Interviewer: The target is a tautomerase cis-CaaD-like domain-containing protein from leotiomyceta.

Target sequence: MPLWTIYHSDSILRDEISKKALAKAITDLHVNEIGLPAFYVVVAFIPFPPGSLFVGGEEKEKPFLRISIYQIARTMEENFYTPWTSMIDKTLEPHIAAKGYDWEYHIDESPLKLWKVNGVYAPDFESPEMEIWKKYNRVIYPEELKHLAAGAENRL

Starting binder: SKEELKEEIAYLKLMIEELKEYLRKLYARLANTKRRYRKEKAENGDGDEEDYIAIYLLYLIQEIKAQIANAYAQLRDYKAKLREVERKARQ

The predicted pose of the binder on its target:
Amino acid sequence: MPLWTIYHSDSILRDEISKKALAKAITDLHVNEIGLPAFYVVVAFIPFPPGSLFVGGEEKEKPFLRISIYQIARTMEENFYTPWTSMIDKTLEPHIAAKGYDWEYHIDESPLKLWKVNGVYAPDFESPEMEIWKKYNRVIYPEELKHLAAGAENRL
Amino acid sequence: SKEELKEEIAYLKLMIEELKEYLRKLYARLANTKRRYRKEKAENGDGDEEDYIAIYLLYLIQEIKAQIANAYAQLRDYKAKLREVERKARQ
Repeated sequence: MPLWTIYHSDSILRDEISKKALAKAITDLHVNEIGLPAFYVVVAFIPFPPGSLFVGGEEKEKPFLRISIYQIARTMEENFYTPWTSMIDKTLEPHIAAKGYDWEYHIDESPLKLWKVNGVYAPDFESPEMEIWKKYNRVIYPEELKHLAAGAENRL
Repeated sequence: SKEELKEEIAYLKLMIEELKEYLRKLYARLANTKRRYRKEKAENGDGDEEDYIAIYLLYLIQEIKAQIANAYAQLRDYKAKLREVERKARQ
């Protein structure tokens, strides 16, 4: 987590170049501004089948994106909603708004302890274990931590 | 046990080094965020808005400093316990 589920009109975002560019921009946003390991960021593209997208009770003819963002709850409460959504808007601008698409998103939050990766809980954000997960960009299991600690002691 | 104490000491040493690296990264992020904020304020006019990201980073820096201090205190305690265990084993 975070998880970005990007539902979009069938007529847009079909090419690999556009999808890779948007997924990279979203990943870089979370890495650079929040400080997460890159592998935490999951971006899924889901095209609407023809006839499946309605807005205001009418079939949506103009290209449209509906984005569900699920992220881990942080201590940055409502004071950070405006700066955070401004950063999101800026990140999405060249890929979505500049293309003239209609778009909308919302953000849901989950407690850290209701999220697991490969059967393990992620470390606390301000923990040294998080720095190790960032360094290797993958889950680091408890036995690996012991091995890494033993290797570091030998270099001292 | 002696081996358990040695394992805890090695773990604490690794955690201290990772916390120090994180602290260095937080200071770098703070400097970068302050430069970006000042540039945007100069380009968009003078306002009363707070740099909320810088305020949050300063909070984190203080928390990490406290964690490092606590980890060093724990390391000293474990080293003292290890010395006592080794002293008793010679009796």

Designer: All structures and binding outcomes here are computational estimates, and none has been measured.

Interviewer: What does Arg29Leu+Tyr52Trp+Gln67Glu do to the binder?

Designer: It is predicted to bind about as well as the start, but in a different pose. Arg29, on the first helix, and Gln67, on the second, hydrogen-bond to the backbone of target Glu33 and Glu126, respectively. Leu29 instead lies against target Ser127, Pro128 and Glu131, while Glu67 has no lasting partner. Position 52 moves from target Phe80 and Pro83 to Leu145, Lys146 and Ala149. The start remains the baseline.

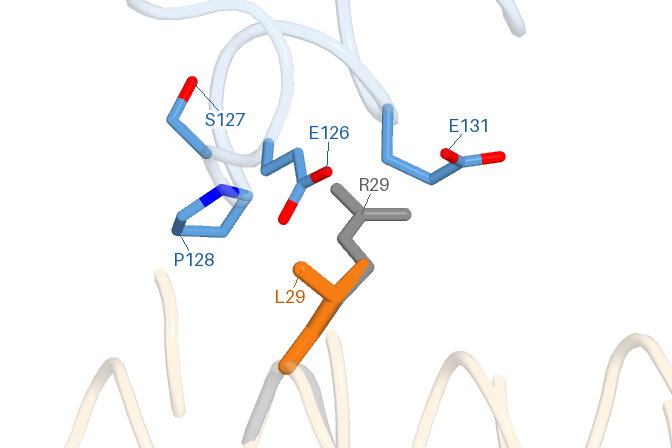
Arg29Leu near target Glu126, Ser127, Pro128 and Glu131, with the old binder overlaid on the new pose, the old side chain gray, the new orange and target residues blue. Dashes in these pictures mark polar contacts in a single prediction; the discussion ignores those that don't recur across predictions.

Interviewer: And Tyr52Thr alone?

Designer: Predicted binding is essentially unchanged. The shorter threonine keeps target Phe80 but loses Pro83, which suggests the ring is dispensable in this design. The mutation is not kept.

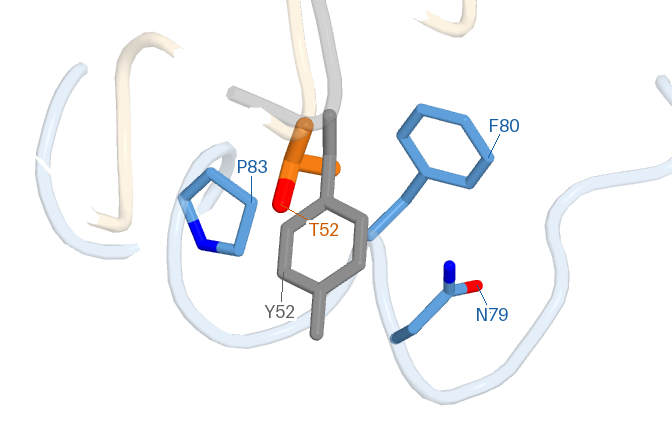
Tyr52Thr beside target Asn79, Phe80 and Pro83.

Interviewer: How does Glu21Lys fare?

Designer: It is predicted to bind worse. Glu21, on the first helix, forms a salt bridge with target Lys135, and the variant has no reliable placement. Putting two positive charges together is the likely problem, so glutamate stays.

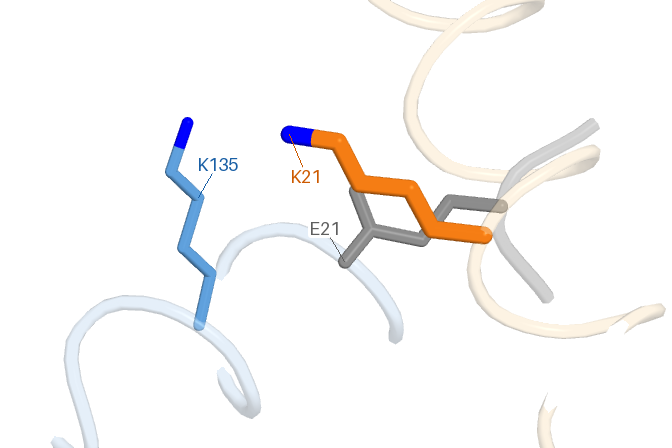
Glu21Lys with target Lys135.

Interviewer: What about Glu18Val+Lys25Pro+Ile64Val?

Designer: This too is predicted to bind worse. In the baseline, Glu18 rests on target Pro128 and Ile132 and pairs with Lys135, Lys25 pairs with target Glu131, and Ile64 touches target Glu126. The variant's pose is uncertain. It gives up both charges and puts a helix-breaking proline in the first helix, but I cannot separate those effects.

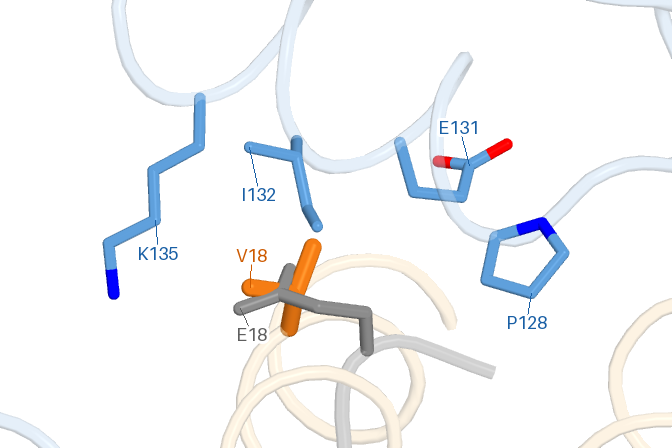
Glu18Val near target Pro128, Glu131, Ile132 and Lys135.

Interviewer: The next step is Lys25Leu+Glu40Asn+Tyr52Trp.

Designer: Worse binding is predicted, with no dependable pose. Leucine cannot replace Lys25's salt bridge to target Glu131. Glu40 only grazes target Lys90, and tryptophan adds bulk where Tyr52 meets target Phe80 and Pro83. Losing Lys25 is common to this step and the previous one, which is suggestive, though neither isolates it.

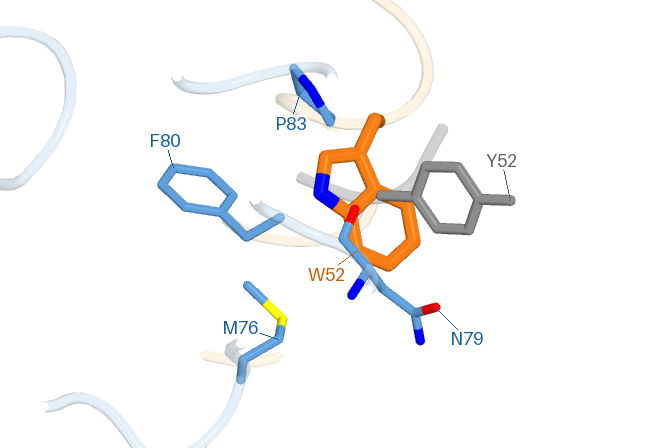
Tyr52Trp near target Met76, Asn79, Phe80 and Pro83.

Interviewer: What happens with Ala10Thr?

Designer: The design is predicted to bind worse and no longer settles convincingly on the target. Ala10, early in the first helix, sits against target Ala149. Two alanines let helices approach closely, and branched threonine may crowd that fit. Alanine stays.

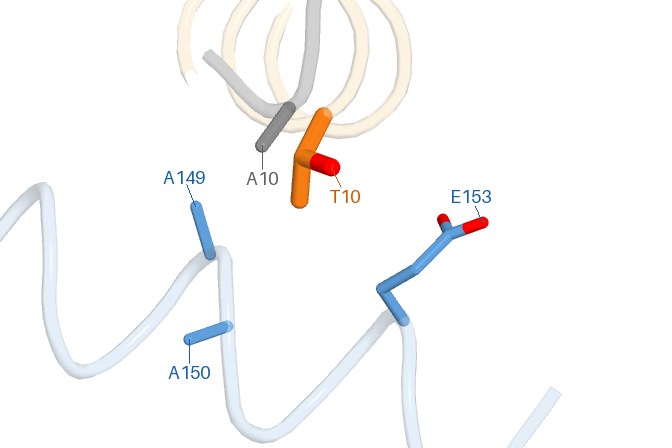
Ala10Thr beside target Ala149, Ala150 and Glu153.

Interviewer: And Leu19Ala?

Designer: It is predicted to bind far better and becomes the baseline. Both side chains touch target Pro128 from the first helix, but the second helix changes its contacts. Tyr52 gains target Thr82, Ile53 gains Ser86, and Ile55 gains Pro83. Meanwhile, the binder's Leu60 and Ile64 leave target Glu126, and Gln67 loses its hydrogen bond to that residue's backbone. My inference is that trimming the leucine lets the binder seat more closely along the target helix carrying Pro83.

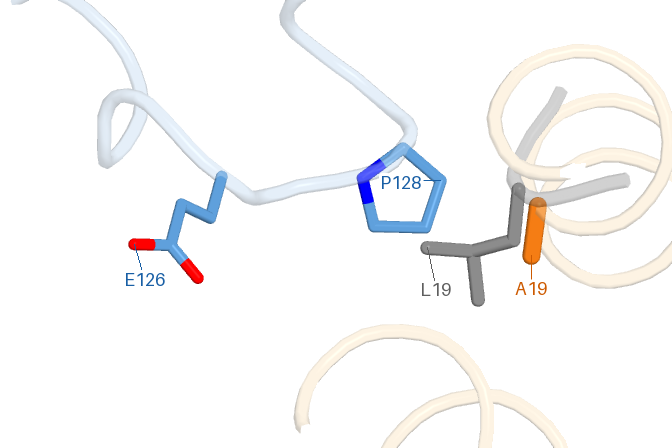
Leu19Ala with target Glu126 and Pro128.

Interviewer: On that baseline, what does Lys13Asp do?

Designer: The prediction is far worse binding, with no trustworthy pose. Lys13, on the first helix, both lies against target Glu153 and forms a salt bridge with it. Aspartate is shorter and negative, so it probably trades both benefits for repulsion.

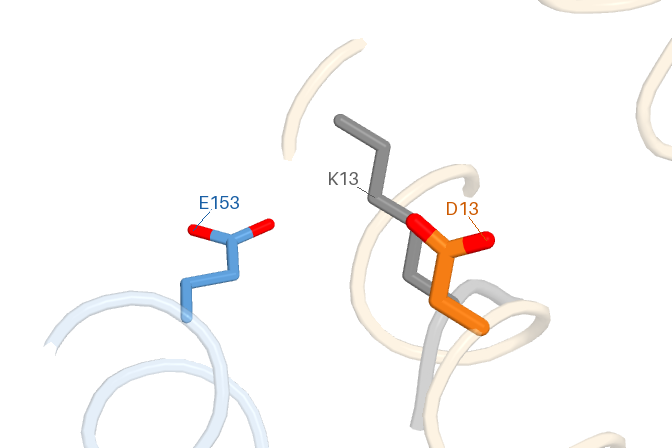
Lys13Asp with target Glu153.

Interviewer: How about its neighbor, Leu14Ile?

Designer: That is also predicted to bind far worse. Leu14 nestles among target Ile132, Leu148 and Ala149. Isoleucine keeps the latter two and picks up Ala152, but loses Ile132, while the binder's Gln67 comes to rest on target Glu126. The side chains are equally large, so shape seems to matter: branching nearer the backbone may keep isoleucine from spanning this hydrophobic patch.

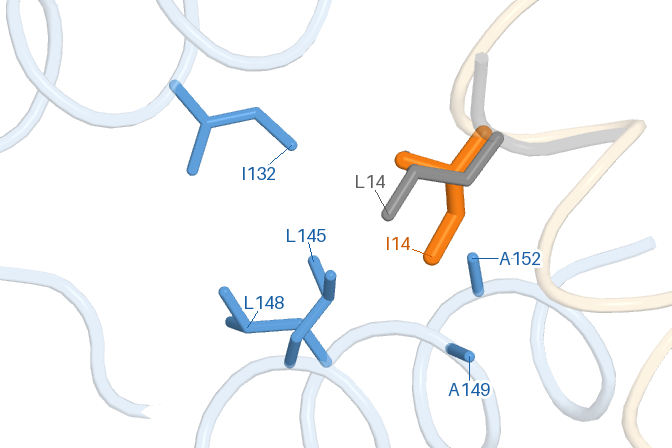
Leu14Ile among target Ile132, Leu145, Leu148, Ala149 and Ala152.

Interviewer: What follows from Gln67Asn?

Designer: Far worse binding is predicted, and the placement becomes unreliable. In this baseline, Gln67 only brushes target Arg74, Phe125 and Glu126, so its contacts do not explain a drop that large. Glutamine stays.

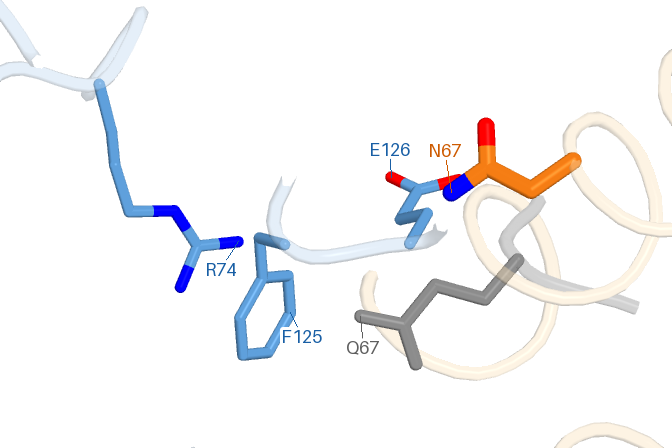
Gln67Asn near target Arg74, Phe125 and Glu126, with the variant overlaid on the earlier design's pose.

Interviewer: And Glu49Gln?

Designer: It makes no real difference to predicted binding. Position 49 lies in the loop between the binder's helices, and neither residue holds a contact with the target. The baseline stands.

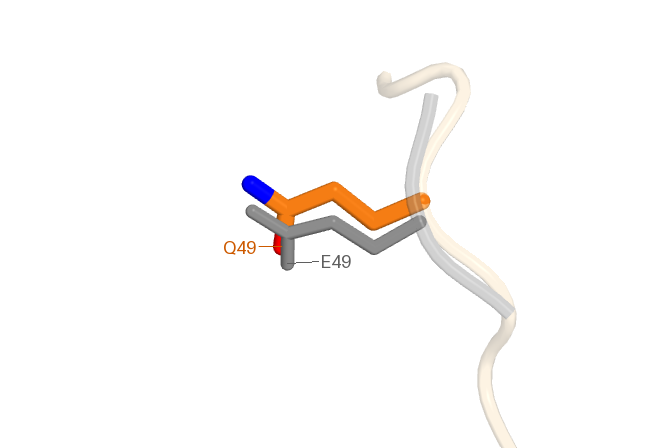
Glu49Gln, with no target residue close enough to draw.

Interviewer: What does Arg36Gln+Tyr59Thr+Glu63Trp give?

Designer: A design predicted to bind far worse. Gln36 loses the salt bridge to target Glu33. On the second helix, Tyr59 covers target Asn79, Phe80 and Pro83, whereas threonine reaches only Phe80. Trp63 gives up a salt bridge to target Arg74 for glancing contact with Ile34, Arg74 and Glu126. Elsewhere, Tyr56 loses target Trp84, and Asn70 loses its hydrogen bond to target Glu126, though Gln67 now leans on that residue. Any of these losses could contribute.

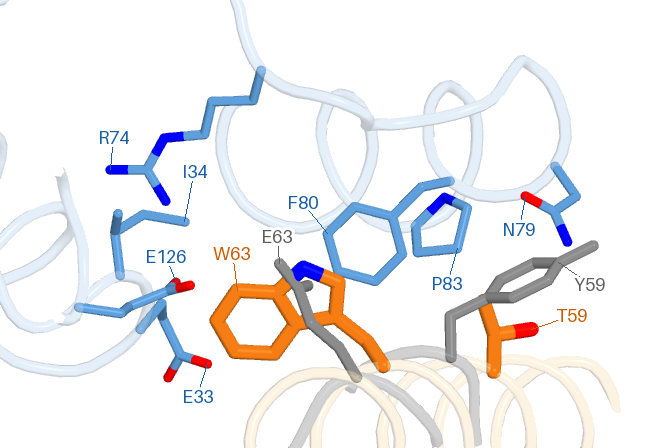
Tyr59Thr and Glu63Trp near target Glu33, Ile34, Arg74, Asn79, Phe80, Pro83 and Glu126.

Interviewer: Now take Ile9Val+Leu14Ile+Met15Leu, all on the first helix.

Designer: Predicted binding is far worse. Position 9 loses a faint contact with target Glu153. Met15 lies on target Pro128 and Glu129, while leucine keeps only Pro128. Ile14 again exchanges target Ile132 for Ala152. Since Leu14Ile alone causes a large predicted drop, it could account for this one, and the other two mutations are hard to judge.

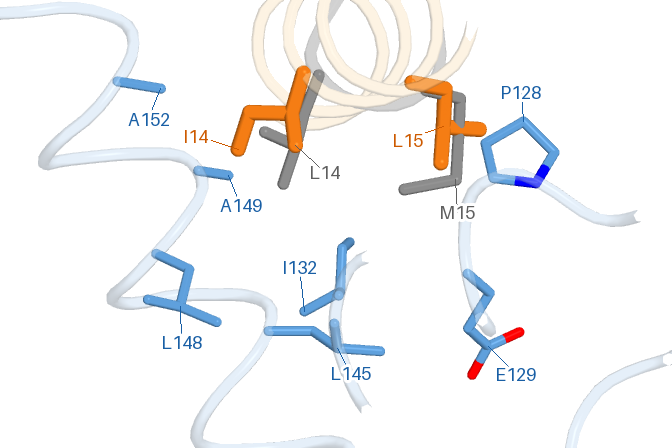
Leu14Ile and Met15Leu near target Pro128, Glu129, Ile132, Leu145, Leu148, Ala149 and Ala152.

Interviewer: What about Arg36Met+Tyr56Phe+Tyr59Leu?

Designer: It is predicted to bind about the same, so the baseline stays. Target Glu33 loses both its salt bridge with Arg36 and its hydrogen bond with Tyr56, but gains contact with the binder's Leu60. Phe56 still fits against target Glu33, Phe80, Pro83, Trp84 and Met87, and Leu59 keeps Asn79, Phe80 and Pro83. Preserved packing seems to matter more here than those polar bonds, although gains and losses could be cancelling.

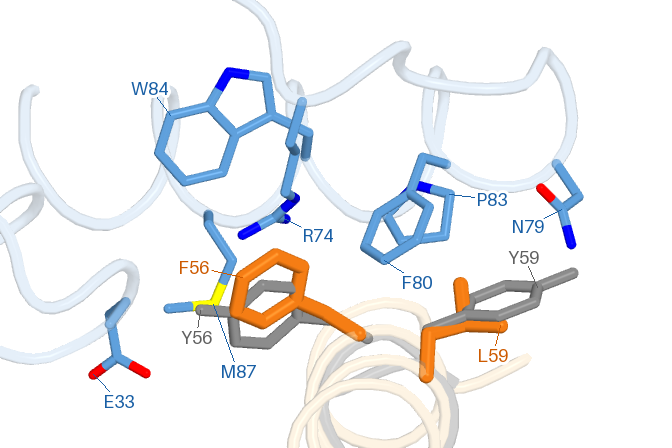
Tyr56Phe and Tyr59Leu near target Glu33, Arg74, Asn79, Phe80, Pro83, Trp84 and Met87.

Interviewer: And Glu18Met+Asn32Arg+Tyr59Leu?

Designer: This is predicted to bind better, and all three mutations enter the baseline. Met18 gives up the salt bridge to target Lys135, keeps Pro128 and Ile132, and adds Glu131. A flexible, nonpolar side chain plausibly suits that partly hydrophobic surface. The binder's position 32 has no stable target contact before or after, and Leu59 covers the same residues as tyrosine. Methionine is a tempting explanation, but no step tests it alone.

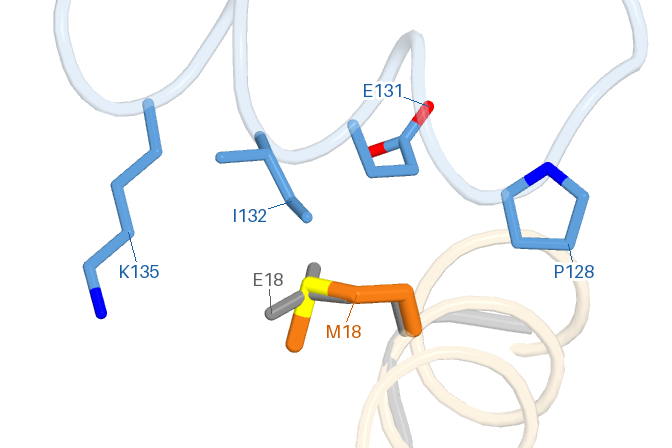
Glu18Met near target Pro128, Glu131, Ile132 and Lys135.

Interviewer: Which design is best overall?

Designer: That one, carrying Glu18Met+Leu19Ala+Asn32Arg+Tyr59Leu. It has a confidently modelled interface and is predicted to bind far better than the start.

Final binder: SKEELKEEIAYLKLMIEMAKEYLRKLYARLARTKRRYRKEKAENGDGDEEDYIAIYLLLLIQEIKAQIANAYAQLRDYKAKLREVERKARQ

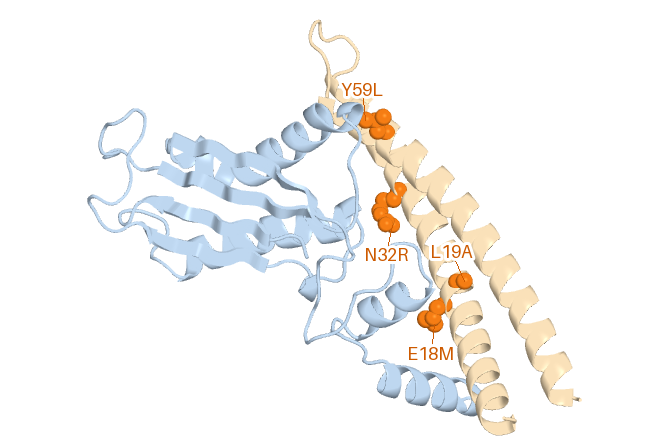
The whole final complex, with the target pale blue, the binder pale orange and side chains that differ from the start as orange spheres.

Interviewer: So what does this target want from a binder?

Designer: On the binder's first helix, the predictions favor closely fitted nonpolar side chains: small alanines at 10 and 19 against target Ala149 and Pro128, and leucine at 14 spanning target Ile132, Leu148 and Ala149. Methionines at 15 and 18 also cover target Pro128, though their individual value is less certain. Around these, the predictions favor complementary charges: Lys13 for target Glu153, Glu21 opposite Lys135 as in the start, and probably Lys25 for Glu131.

On the second helix, they favor an aromatic ring at 56 and leucine or tyrosine at 59, covering the target surface around Phe80 and Pro83. Glu63 and Asn70 add polar links to target Arg74 and Glu126, though neither is tested alone. Position 52, loop position 49 and perhaps 36 look more forgiving.

The changes to avoid are reversing the charge at 13 or 21, threonine at 10, isoleucine at 14, the bulkier leucine at 19, and shortening Gln67 to asparagine. Against this target, even a chemically conservative mutation can shift predicted binding a long way.